# A minibinder for galactose oxidase, side chain by side chain

Our target is galactose oxidase from Basidiomycota, possibly a single domain of it. The site is built from loops that mix aromatic and charged side chains.

Here is the target: MPLISSWAPINLAPGAAQALTRSSHALIAHGGKAYIFGGELKPRIPVDADLHIVDLSSGQHSSIQPPSAASADETPAPRVGSALAKVGNALYLWGGRGGKDMKPLSGELWKFDLGKKDNAWEKLATKGDQPEERSYHVFTGVAPNTLYLHAGCPPTGRLSTLHALDLTTLTWKSLADAPEPARGGTVLASVPSVGTAGSLIRFGGFAGYELGGPLDIYDIAQNKWESVTPPGESPSARSVHALLGLPNPNVKKQGGLVAIMYGGERDPAPKELGHDGAGRFLSDVWGLKRTADGNWSWEKATLKEGSEVPQPRGWFAADITESGQLVVQGGLNENNERIGDAWVLTVEEA

And here is our starting minibinder, 94 residues long: GLFNELIELIRELAFGNAEKFDEFESVMEKTAKKHGFSKKEKKRLKKVMKKIEPEAQKGFDLEVTHYLRYLLKELFSGGMSADKFLEKLEEEFD

Co-folded model of the target and the binder:
Amino acid sequence: MPLISSWAPINLAPGAAQALTRSSHALIAHGGKAYIFGGELKPRIPVDADLHIVDLSSGQHSSIQPPSAASADETPAPRVGSALAKVGNALYLWGGRGGKDMKPLSGELWKFDLGKKDNAWEKLATKGDQPEERSYHVFTGVAPNTLYLHAGCPPTGRLSTLHALDLTTLTWKSLADAPEPARGGTVLASVPSVGTAGSLIRFGGFAGYELGGPLDIYDIAQNKWESVTPPGESPSARSVHALLGLPNPNVKKQGGLVAIMYGGERDPAPKELGHDGAGRFLSDVWGLKRTADGNWSWEKATLKEGSEVPQPRGWFAADITESGQLVVQGGLNENNERIGDAWVLTVEEA
Amino acid sequence: GLFNELIELIRELAFGNAEKFDEFESVMEKTAKKHGFSKKEKKRLKKVMKKIEPEAQKGFDLEVTHYLRYLLKELFSGGMSADKFLEKLEEEFD
């Protein structure tokens, strides 16, 4: 059955879009809210170090600011290209760049417990195979107790590494490196229904140019990567896009949707002044499907007639809700302006 | 053409081939001549290129690469004047 996409704007309260104007920030959808941290509004200047909260149904905005008396060691510094992950009822922040010279920040792990009333970040002491500091990496949580860190831009070059943090022991472990090339601005979708302990899925990113396929699949139980090229049409090369796994795909549904991909930056036009009027950013929506015989396929979603659409963007923040909708917030538009609006993407099988 | 040549040099610099920076600077000077930069604007370009050079020594990162590509596309398409192009470079690197 064909995939149908539709968009609805989040009707943000007055002033919220301005307050949320940013790019290269992170977002976690949890419990009917979006939690937003970091990013920039002016080039090479982190916009703030607040934890912004948007109620996805009402559009109400609030923020939790760093304590005024806190030292830099007691709350995360403002940063760009950092990442958030969620496990249980807590947010985890790692990496990014900041400070005077916009260098990768030290690899401290910060936790924000959504169940505590102290409204504060806690720095966690970690041990083991400490990942090198970096920005524009991916950071994703896998229940019940694991954070995965992949890719990104250290002080020099790019990385192919994969690390897992065990939250029960706070211990990092180096895992198998992903297939080359090393990249930043990529994605790593958690797909728990594939493999005995789940899988992590990668497509695209940036290695000095935008990358396309293949689809790279990390089998958690086996600590092993596999690369496949699904038959038929595939997404074009892109970076700073979103790919998120659905939280509860239907068990045993043949040809079932497991992940949703949106947008990102395309390779510059191969001709002198660009190509056929196409812009800098992609606005297509793709579903990744897992067939009953264990194969992968991509399907481009068709926009529902009458649907609103967000302007093309990249460098936005996104996450999937518990109900399987993709929240997209902020980023850069075709005029290289930071934007502050927010949207919900729904993808359905017709 | 000069646009494609600059894009390829930016890719080299993003891979860490810092020795390509002299060629990148030379092609940027040719670009300034082609686009009619004034004497003052050519001097501004030379100055800001010295501020960009440390990024090439590290290997152009994701932000630097994408921003340079954007600004060059705007300059070559006529969407941005020489003065505005230089202003944007100076804001980013100076």
């Amino acid at each position: 059955m064909p995939l149908i996409s539709s968009w609805a704007p989040i009707n943000l309260a007055p002033g919220a879009a301005q307050a949320l104007t940013r790019s290269s920030h992170a977002l976690i959808a949890h419990g009917g809210k979006a939690y937003i941290f970091g990013g920039e509004l002016k080039p090479r200047i982190p916009v703030d170090a607040d934890l912004h909260i948007v109620d996805l149904s009402s559009g109400q905005h609030s923020s939790i600011q760093p304590p005024s008396a806190a030292s830099a060691d007691e709350t995360p510094a403002p940063r760009v290209g950092s990442a958030l992950a969620k496990v249980g009822n807590a947010l985890y922040l790692w990496g990014g760049r900041g400070g005077k010279d916009m260098k990768p920040l030290s690899g401290e792990l910060w936790k924000f417990d959504l169940g505590k009333k102290d409204n504060a970040w806690e720095k966690l002491a970690t041990k083991g195979d400490q990942p090198e500091e970096r920005s524009y990496h991916v950071f994703t949580g896998v229940a019940p107790n694991t954070l995965y860190l992949h890719a990104g831009c250290p002080p020099t070059g790019r990385l192919s590494t994969l690390h897992a943090l065990d939250l029960t022991t706070l211990t990092w472990k180096s895992l198998a490196d992903a297939p080359e090339p090393a990249r930043g601005g990529t994605v790593l979708a958690s797909v728990p229904s594939v493999g005995t302990a789940g899988s992590l899925i990668r497509f695209g990113g940036f290695a000095g140019y935008e990358l396309g396929g293949p689809l790279d699949i990390y089998d958690i139980a086996q600590n092993k990567w596999e690369s496949v090229t699904p038959p038929g049409e595939s997404p074009s090369a892109r970076s700073v896009h979103a790919l998120l796994g659905l939280p509860n795909p239907n068990v045993k549904k043949q040809g079932g949707l497991v992940a949703i991909m949106y947008g990102g930056e395309r390779d510059p036009a191969p001709k002198e002044l660009g190509h056929d009027g196409a812009g800098r950013f992609l606005s297509d929506v793709w579903g990744l499907k897992r067939t009953a015989d264990g194969n992968w396929s991509w399907e481009k979603a068709t926009l529902k007639e009458g649907s609103e659409v967000p302007q093309p963007r990249g460098w936005f923040a996104a996450d999937i809700t518990e109900s399987g909708q993709l929240v997209v917030q902020g980023g850069l538009n075709e005029n290289n302006e930071r934007i502050g609006d927010a949207w919900v993407l729904t993808v359905e099988e017709a | 053409g000069l646009f494609n040549e600059l894009i390829e040099l930016i890719r080299e610099l993003a891979f860490g081939n810092a020795e390509k920076f002299d060629e990148f600077e030379s092609v940027m000077e040719k670009t300034a001549k082609k686009h009619g930069f004034s004497k003052k604007e050519k001097k501004r370009l030379k100055k800001v290129m010295k501020k960009i050079e440390p990024e090439a020594q590290k290997g152009f990162d994701l932000e630097v690469t994408h921003y340079l590509r954007y600004l060059l596309k705007e300059l070559f398409s006529g969407g941005m004047s020489a003065d505005k192009f230089l202003e944007k470079l100076e804001e980013e690197f100076d």

The binder's fourth helix lies against the target's Tyr136, Phe206 and Trp315, while its first helix meets the target's Tyr209, Asp267 and Pro268.

Every structure and binding effect here comes from predicting and scoring the interface by computer, without measurement. We compare each candidate with the working design, the best so far.

## Arginine in place of Lys73

We begin in the binder's fourth helix, where Lys73 only grazes the target's Ala278. With arginine, computed binding goes up, and we keep the change. Arginine rests against the target's Pro268 and hydrogen-bonds to the backbone of Ala278. Its reach may help in this setting, though that is a tentative reading.

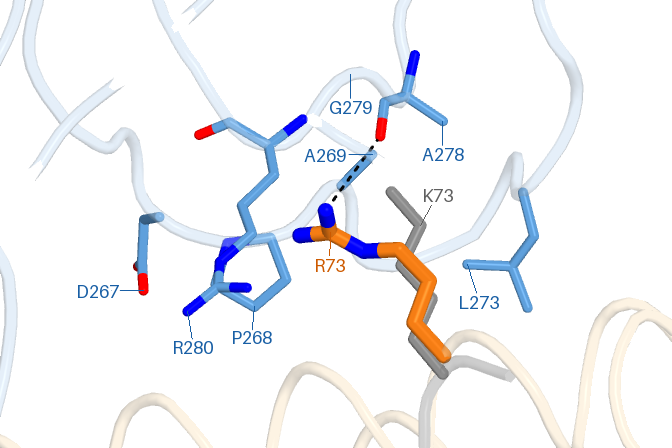
Arginine (orange) in place of Lys73 (gray), with target residues in blue, including Pro268 and Ala278. Only one of the repeated predictions is pictured each time, with dashes for its possible hydrogen bonds; some don't hold up in repeat predictions, and the text doesn't count them.

## Tyrosine in place of Glu92

In the fifth helix, the binder's Glu92 forms a salt bridge with the target's Arg44. The tyrosine candidate is superior by the score and becomes the working design. Its ring covers both Pro43 and Arg44 of the target, so broader packing may outweigh the lost charge pair.

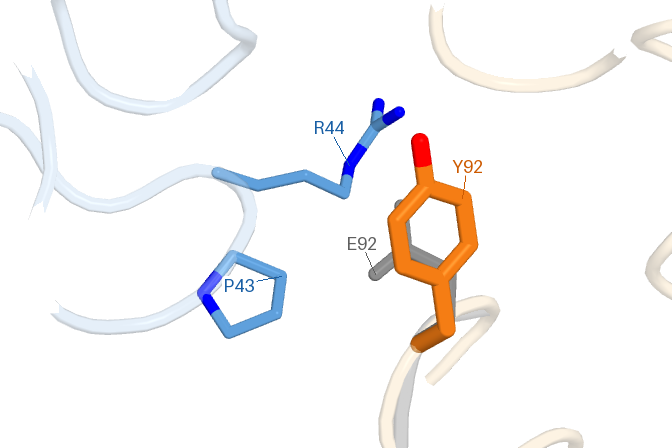
Tyrosine in place of Glu92, beside the target's Pro43 and Arg44.

## Leucine in place of Phe60, aspartate in place of Tyr70

The binder's loop residue Phe60 makes a backbone hydrogen bond to the target's Arg158. Tyr70, on the binder's fourth helix, touches the target's Arg280, Asn335 and Asn336. Computed binding falls sharply. Leucine hardly reaches Arg158, and aspartate pairs with Arg280 but leaves both asparagines. Either change could be responsible.

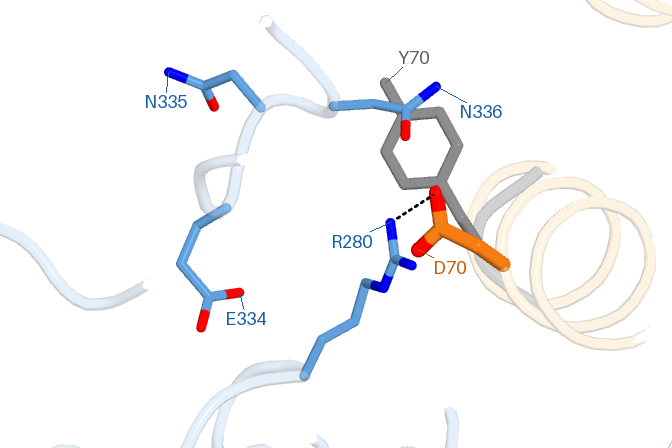
Aspartate in place of Tyr70, near the target's Arg280, Asn335 and Asn336.

## Tyrosine in place of Leu62

Leu62, on the binder's fourth helix, nestles among the target's Tyr136, Phe206 and Trp315. Tyrosine is far inferior by the score. It adds a hydrogen bond to the target's Ser239, yet contacts elsewhere disappear, including the salt bridge from binder Arg11 to target Asp267. A bulkier, more polar group probably fits poorly and shifts the binder.

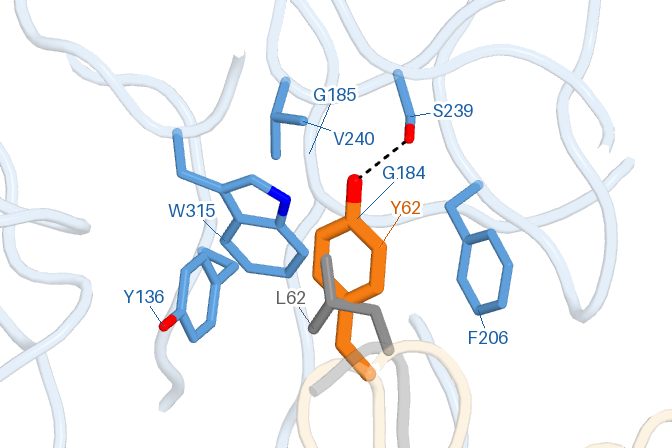
Tyrosine in place of Leu62, among the target's Tyr136, Phe206, Ser239 and Trp315.

## Aspartate in place of Glu63, glutamate in place of His66

Along the same helix, Glu63 touches the target's Tyr136 and Trp315. The binder's His66 meets the target's Phe206, Glu265 and Trp315, and hydrogen-bonds to Glu210 and Ser239. Computed binding drops steeply. Both new residues find target arginines, but aspartate leaves the aromatic rings and glutamate approaches the negative Glu265. Lost packing, repulsion or both may be the cost.

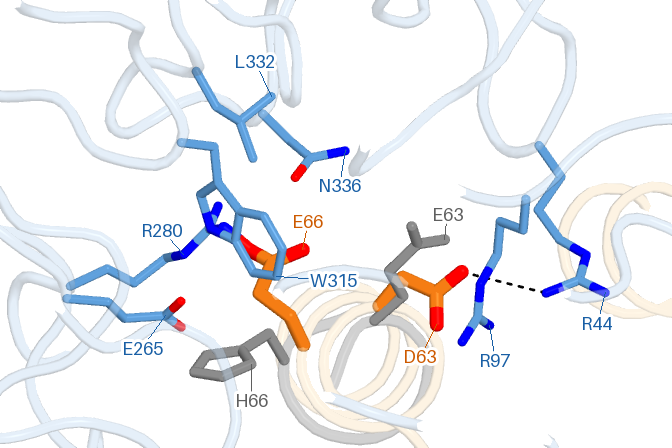
Aspartate in place of Glu63 and glutamate in place of His66, near the target's Arg44, Arg97, Glu265 and Arg280.

## Tyrosine in place of Phe76

Farther along, the binder's Phe76 has no lasting contact with the target. Add a hydroxyl, and computed binding goes down. Tyrosine finds no steady partner either, so the contacts leave this unexplained.

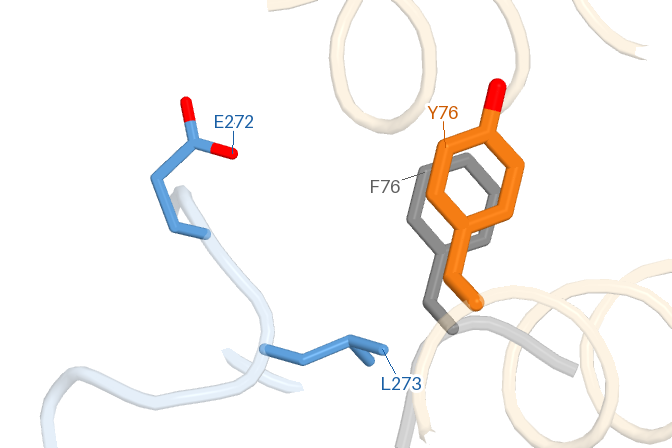
Tyrosine in place of Phe76, with the target's Glu272 and Leu273.

## Asparagine in place of His66

Now we change the binder's His66 alone, with its mix of packing and hydrogen bonds. This candidate is inferior by the score. Asparagine still touches the target's Glu265 and Trp315, but loses Phe206 and the bonds to Glu210 and Ser239. Histidine's ring seems to fill this space better.

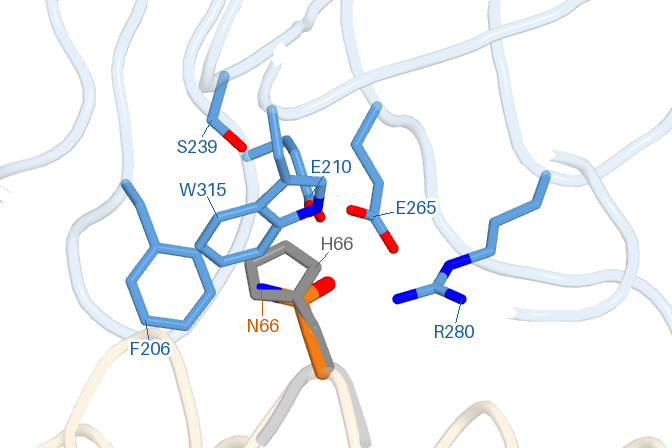
Asparagine in place of His66, near the target's Phe206, Glu265 and Trp315.

## Leucine in place of Phe3

Over on the first helix, the binder's Phe3 leans on the target's Pro268 and Ala269. With leucine, computed binding goes down a long way. Leucine holds no steady contact, and the binder's Glu63 loses the target's Tyr136 and Trp315. Perhaps the ring helps seat the whole binder.

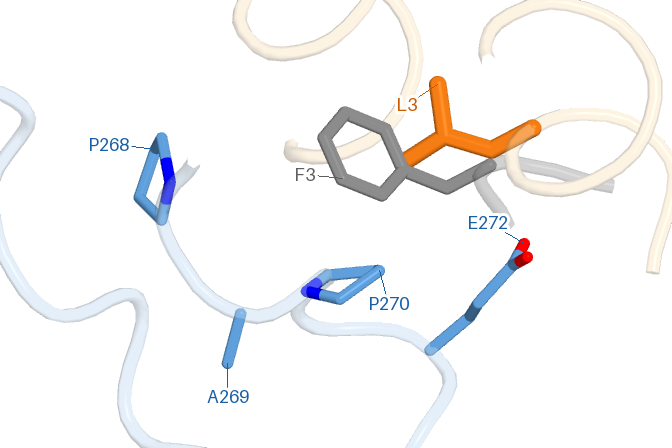
Leucine in place of Phe3, near the target's Pro268 and Ala269.

## Serine in place of Leu62

Return to the binder's Leu62 in its aromatic pocket. By the score, serine is far inferior. It keeps only the target's Phe206, and is presumably too small and polar to cover Tyr136 and Trp315.

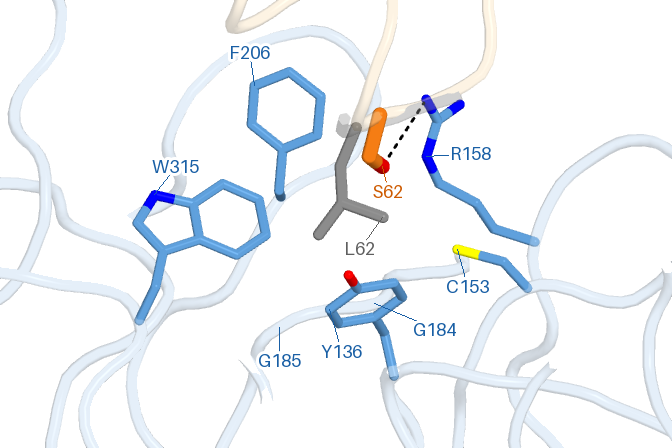
Serine in place of Leu62, among the target's Tyr136, Phe206 and Trp315.

## Lysine in place of Arg73

The binder's Arg73 hydrogen-bonds to the backbone of the target's Ala278. We restore lysine, now with binder Tyr92 present, and computed binding is essentially unchanged. Lysine only skims the target, so that bond appears dispensable here. The working design retains arginine.

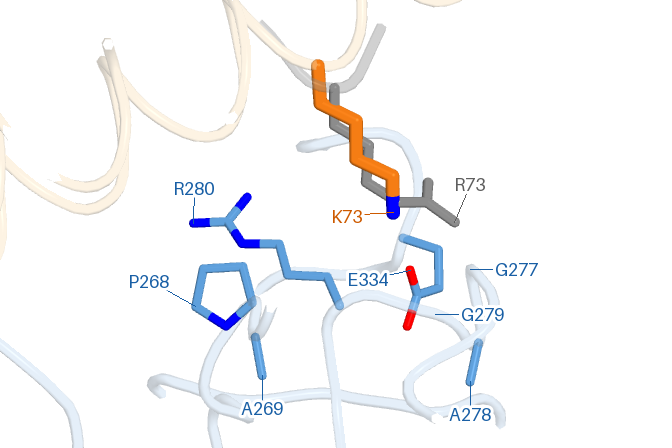
Lysine in place of Arg73, near the target's Ala278, Gly279 and Arg280.

## Leucine in place of Arg11 and of Thr65

Arg11, on the binder's first helix, lies against the target's Tyr209 and pairs with Asp267. The binder's Thr65, on the fourth, touches the target's Phe206. Computed binding plunges. The prediction cannot place this candidate reliably, so we have no new contacts to interpret and cannot divide the blame.

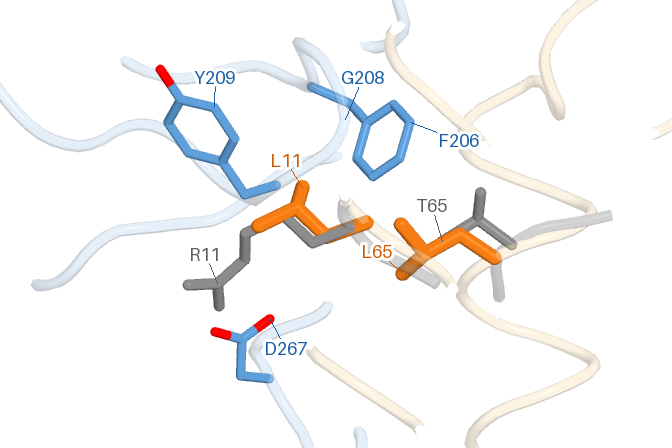
Leucine in place of Arg11 and of Thr65, laid onto the earlier design's pose beside the target's Phe206, Tyr209 and Asp267.

## Tyrosine in place of Glu63

The binder's Glu63 hydrogen-bonds to the target's Tyr136 and touches Trp315, but sits near the like-charged Glu40. Tyrosine proves inferior by the score. It bonds to Glu40 and keeps Trp315 while losing Tyr136, a contact that may matter more than relief from repulsion.

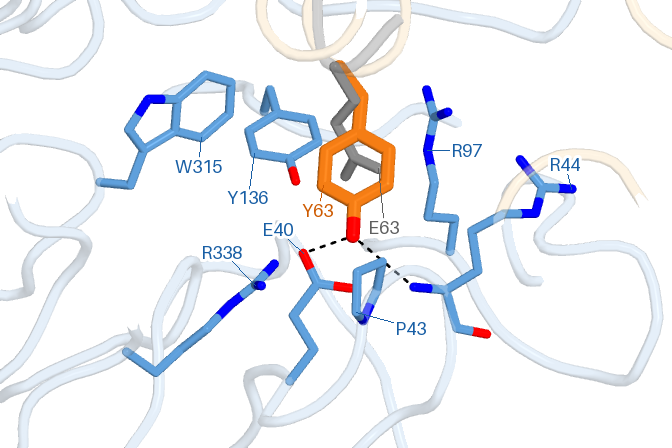
Tyrosine in place of Glu63, near the target's Glu40, Tyr136 and Trp315.

## Methionine in place of Phe15

On the first helix, the binder's Phe15 just brushes the target's Ala207. Computed binding rises with methionine, and we carry it forward. It settles against the target's Tyr209, plausibly because a flexible chain reaches where a rigid ring cannot.

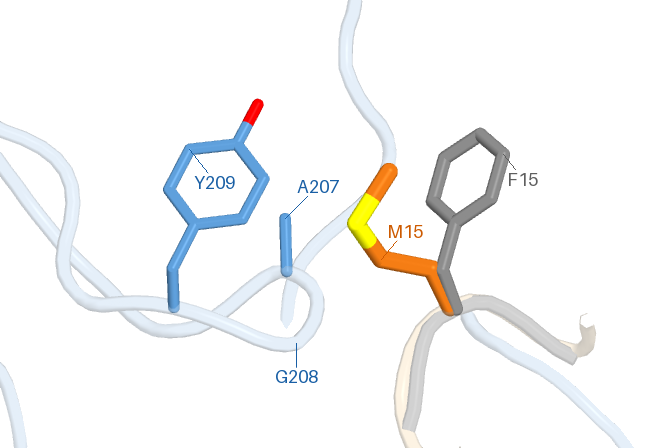
Methionine in place of Phe15, beside the target's Ala207, Gly208 and Tyr209.

## Isoleucine in place of Tyr67, lysine in place of Glu74

On the binder's fourth helix, Glu74 has no regular partner, while Tyr67 touches the target's Asn336. This candidate is superior by the score, and both changes stay. Neither new side chain makes much contact. The binder's His66, however, gains a hydrogen bond to the target's Glu265 and packing with Leu332, while leaving Phe206 and Glu210. The benefit may be indirect, and we cannot assign it to either change.

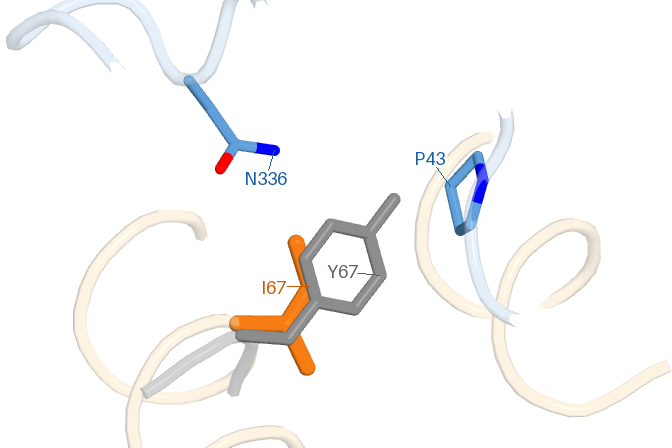
Isoleucine in place of Tyr67, with the target's Pro43 and Asn336.

## Aspartate in place of Leu62

What about a charge where the binder's Leu62 meets the target's Tyr136, Phe206 and Trp315? Computed binding goes down heavily. Aspartate forms a salt bridge with the target's Arg158 but keeps only Phe206 among the rings. That pairing probably cannot repay the lost hydrophobic packing.

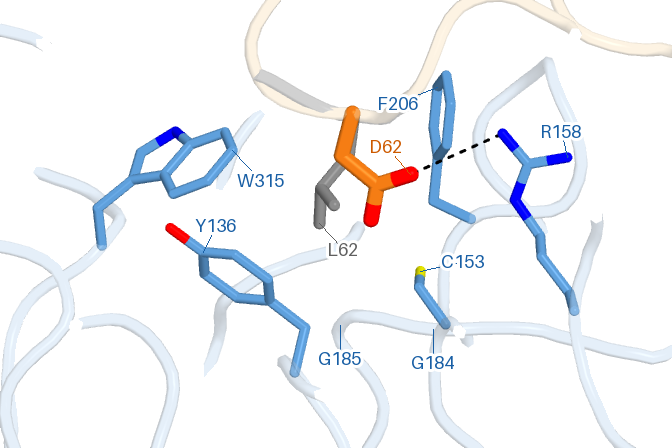
Aspartate in place of Leu62, near the target's Tyr136, Arg158, Phe206 and Trp315.

## What this target wants

Our best design carries Met15, Ile67, Arg73, Lys74 and Tyr92, and is far superior to the start by the score, with a confidently predicted interface.

Here is its sequence: GLFNELIELIRELAMGNAEKFDEFESVMEKTAKKHGFSKKEKKRLKKVMKKIEPEAQKGFDLEVTHILRYLLRKLFSGGMSADKFLEKLEEYFD

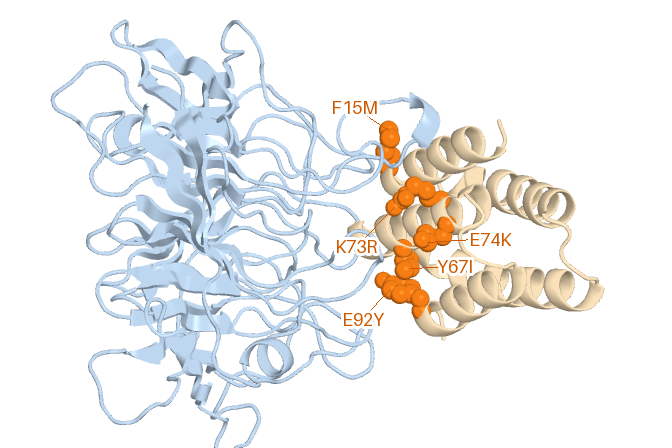
The final complex, with the target pale blue, the binder pale orange and side chains that differ from the start as orange spheres.

The predictions favor a fourth helix with leucine at position 62, among the target's Tyr136, Phe206 and Trp315. Beside it, they prefer glutamate at 63, reaching the target's Tyr136, and histidine at 66, combining packing with hydrogen bonds.

Around that core, they favor phenylalanine at binder position 3, flexible methionine at 15 and tyrosine at 92. Isoleucine at 67 and lysine at 74 are supported as a pair, while arginine's advantage at 73 is uncertain. The binder's Arg11, Phe60, Thr65 and Tyr70 look worth keeping, though we only saw them changed in pairs.

Finally, the predictions argue against bulky, small polar or acidic replacements for the binder's Leu62, and against giving up packing in the core to gain a salt bridge.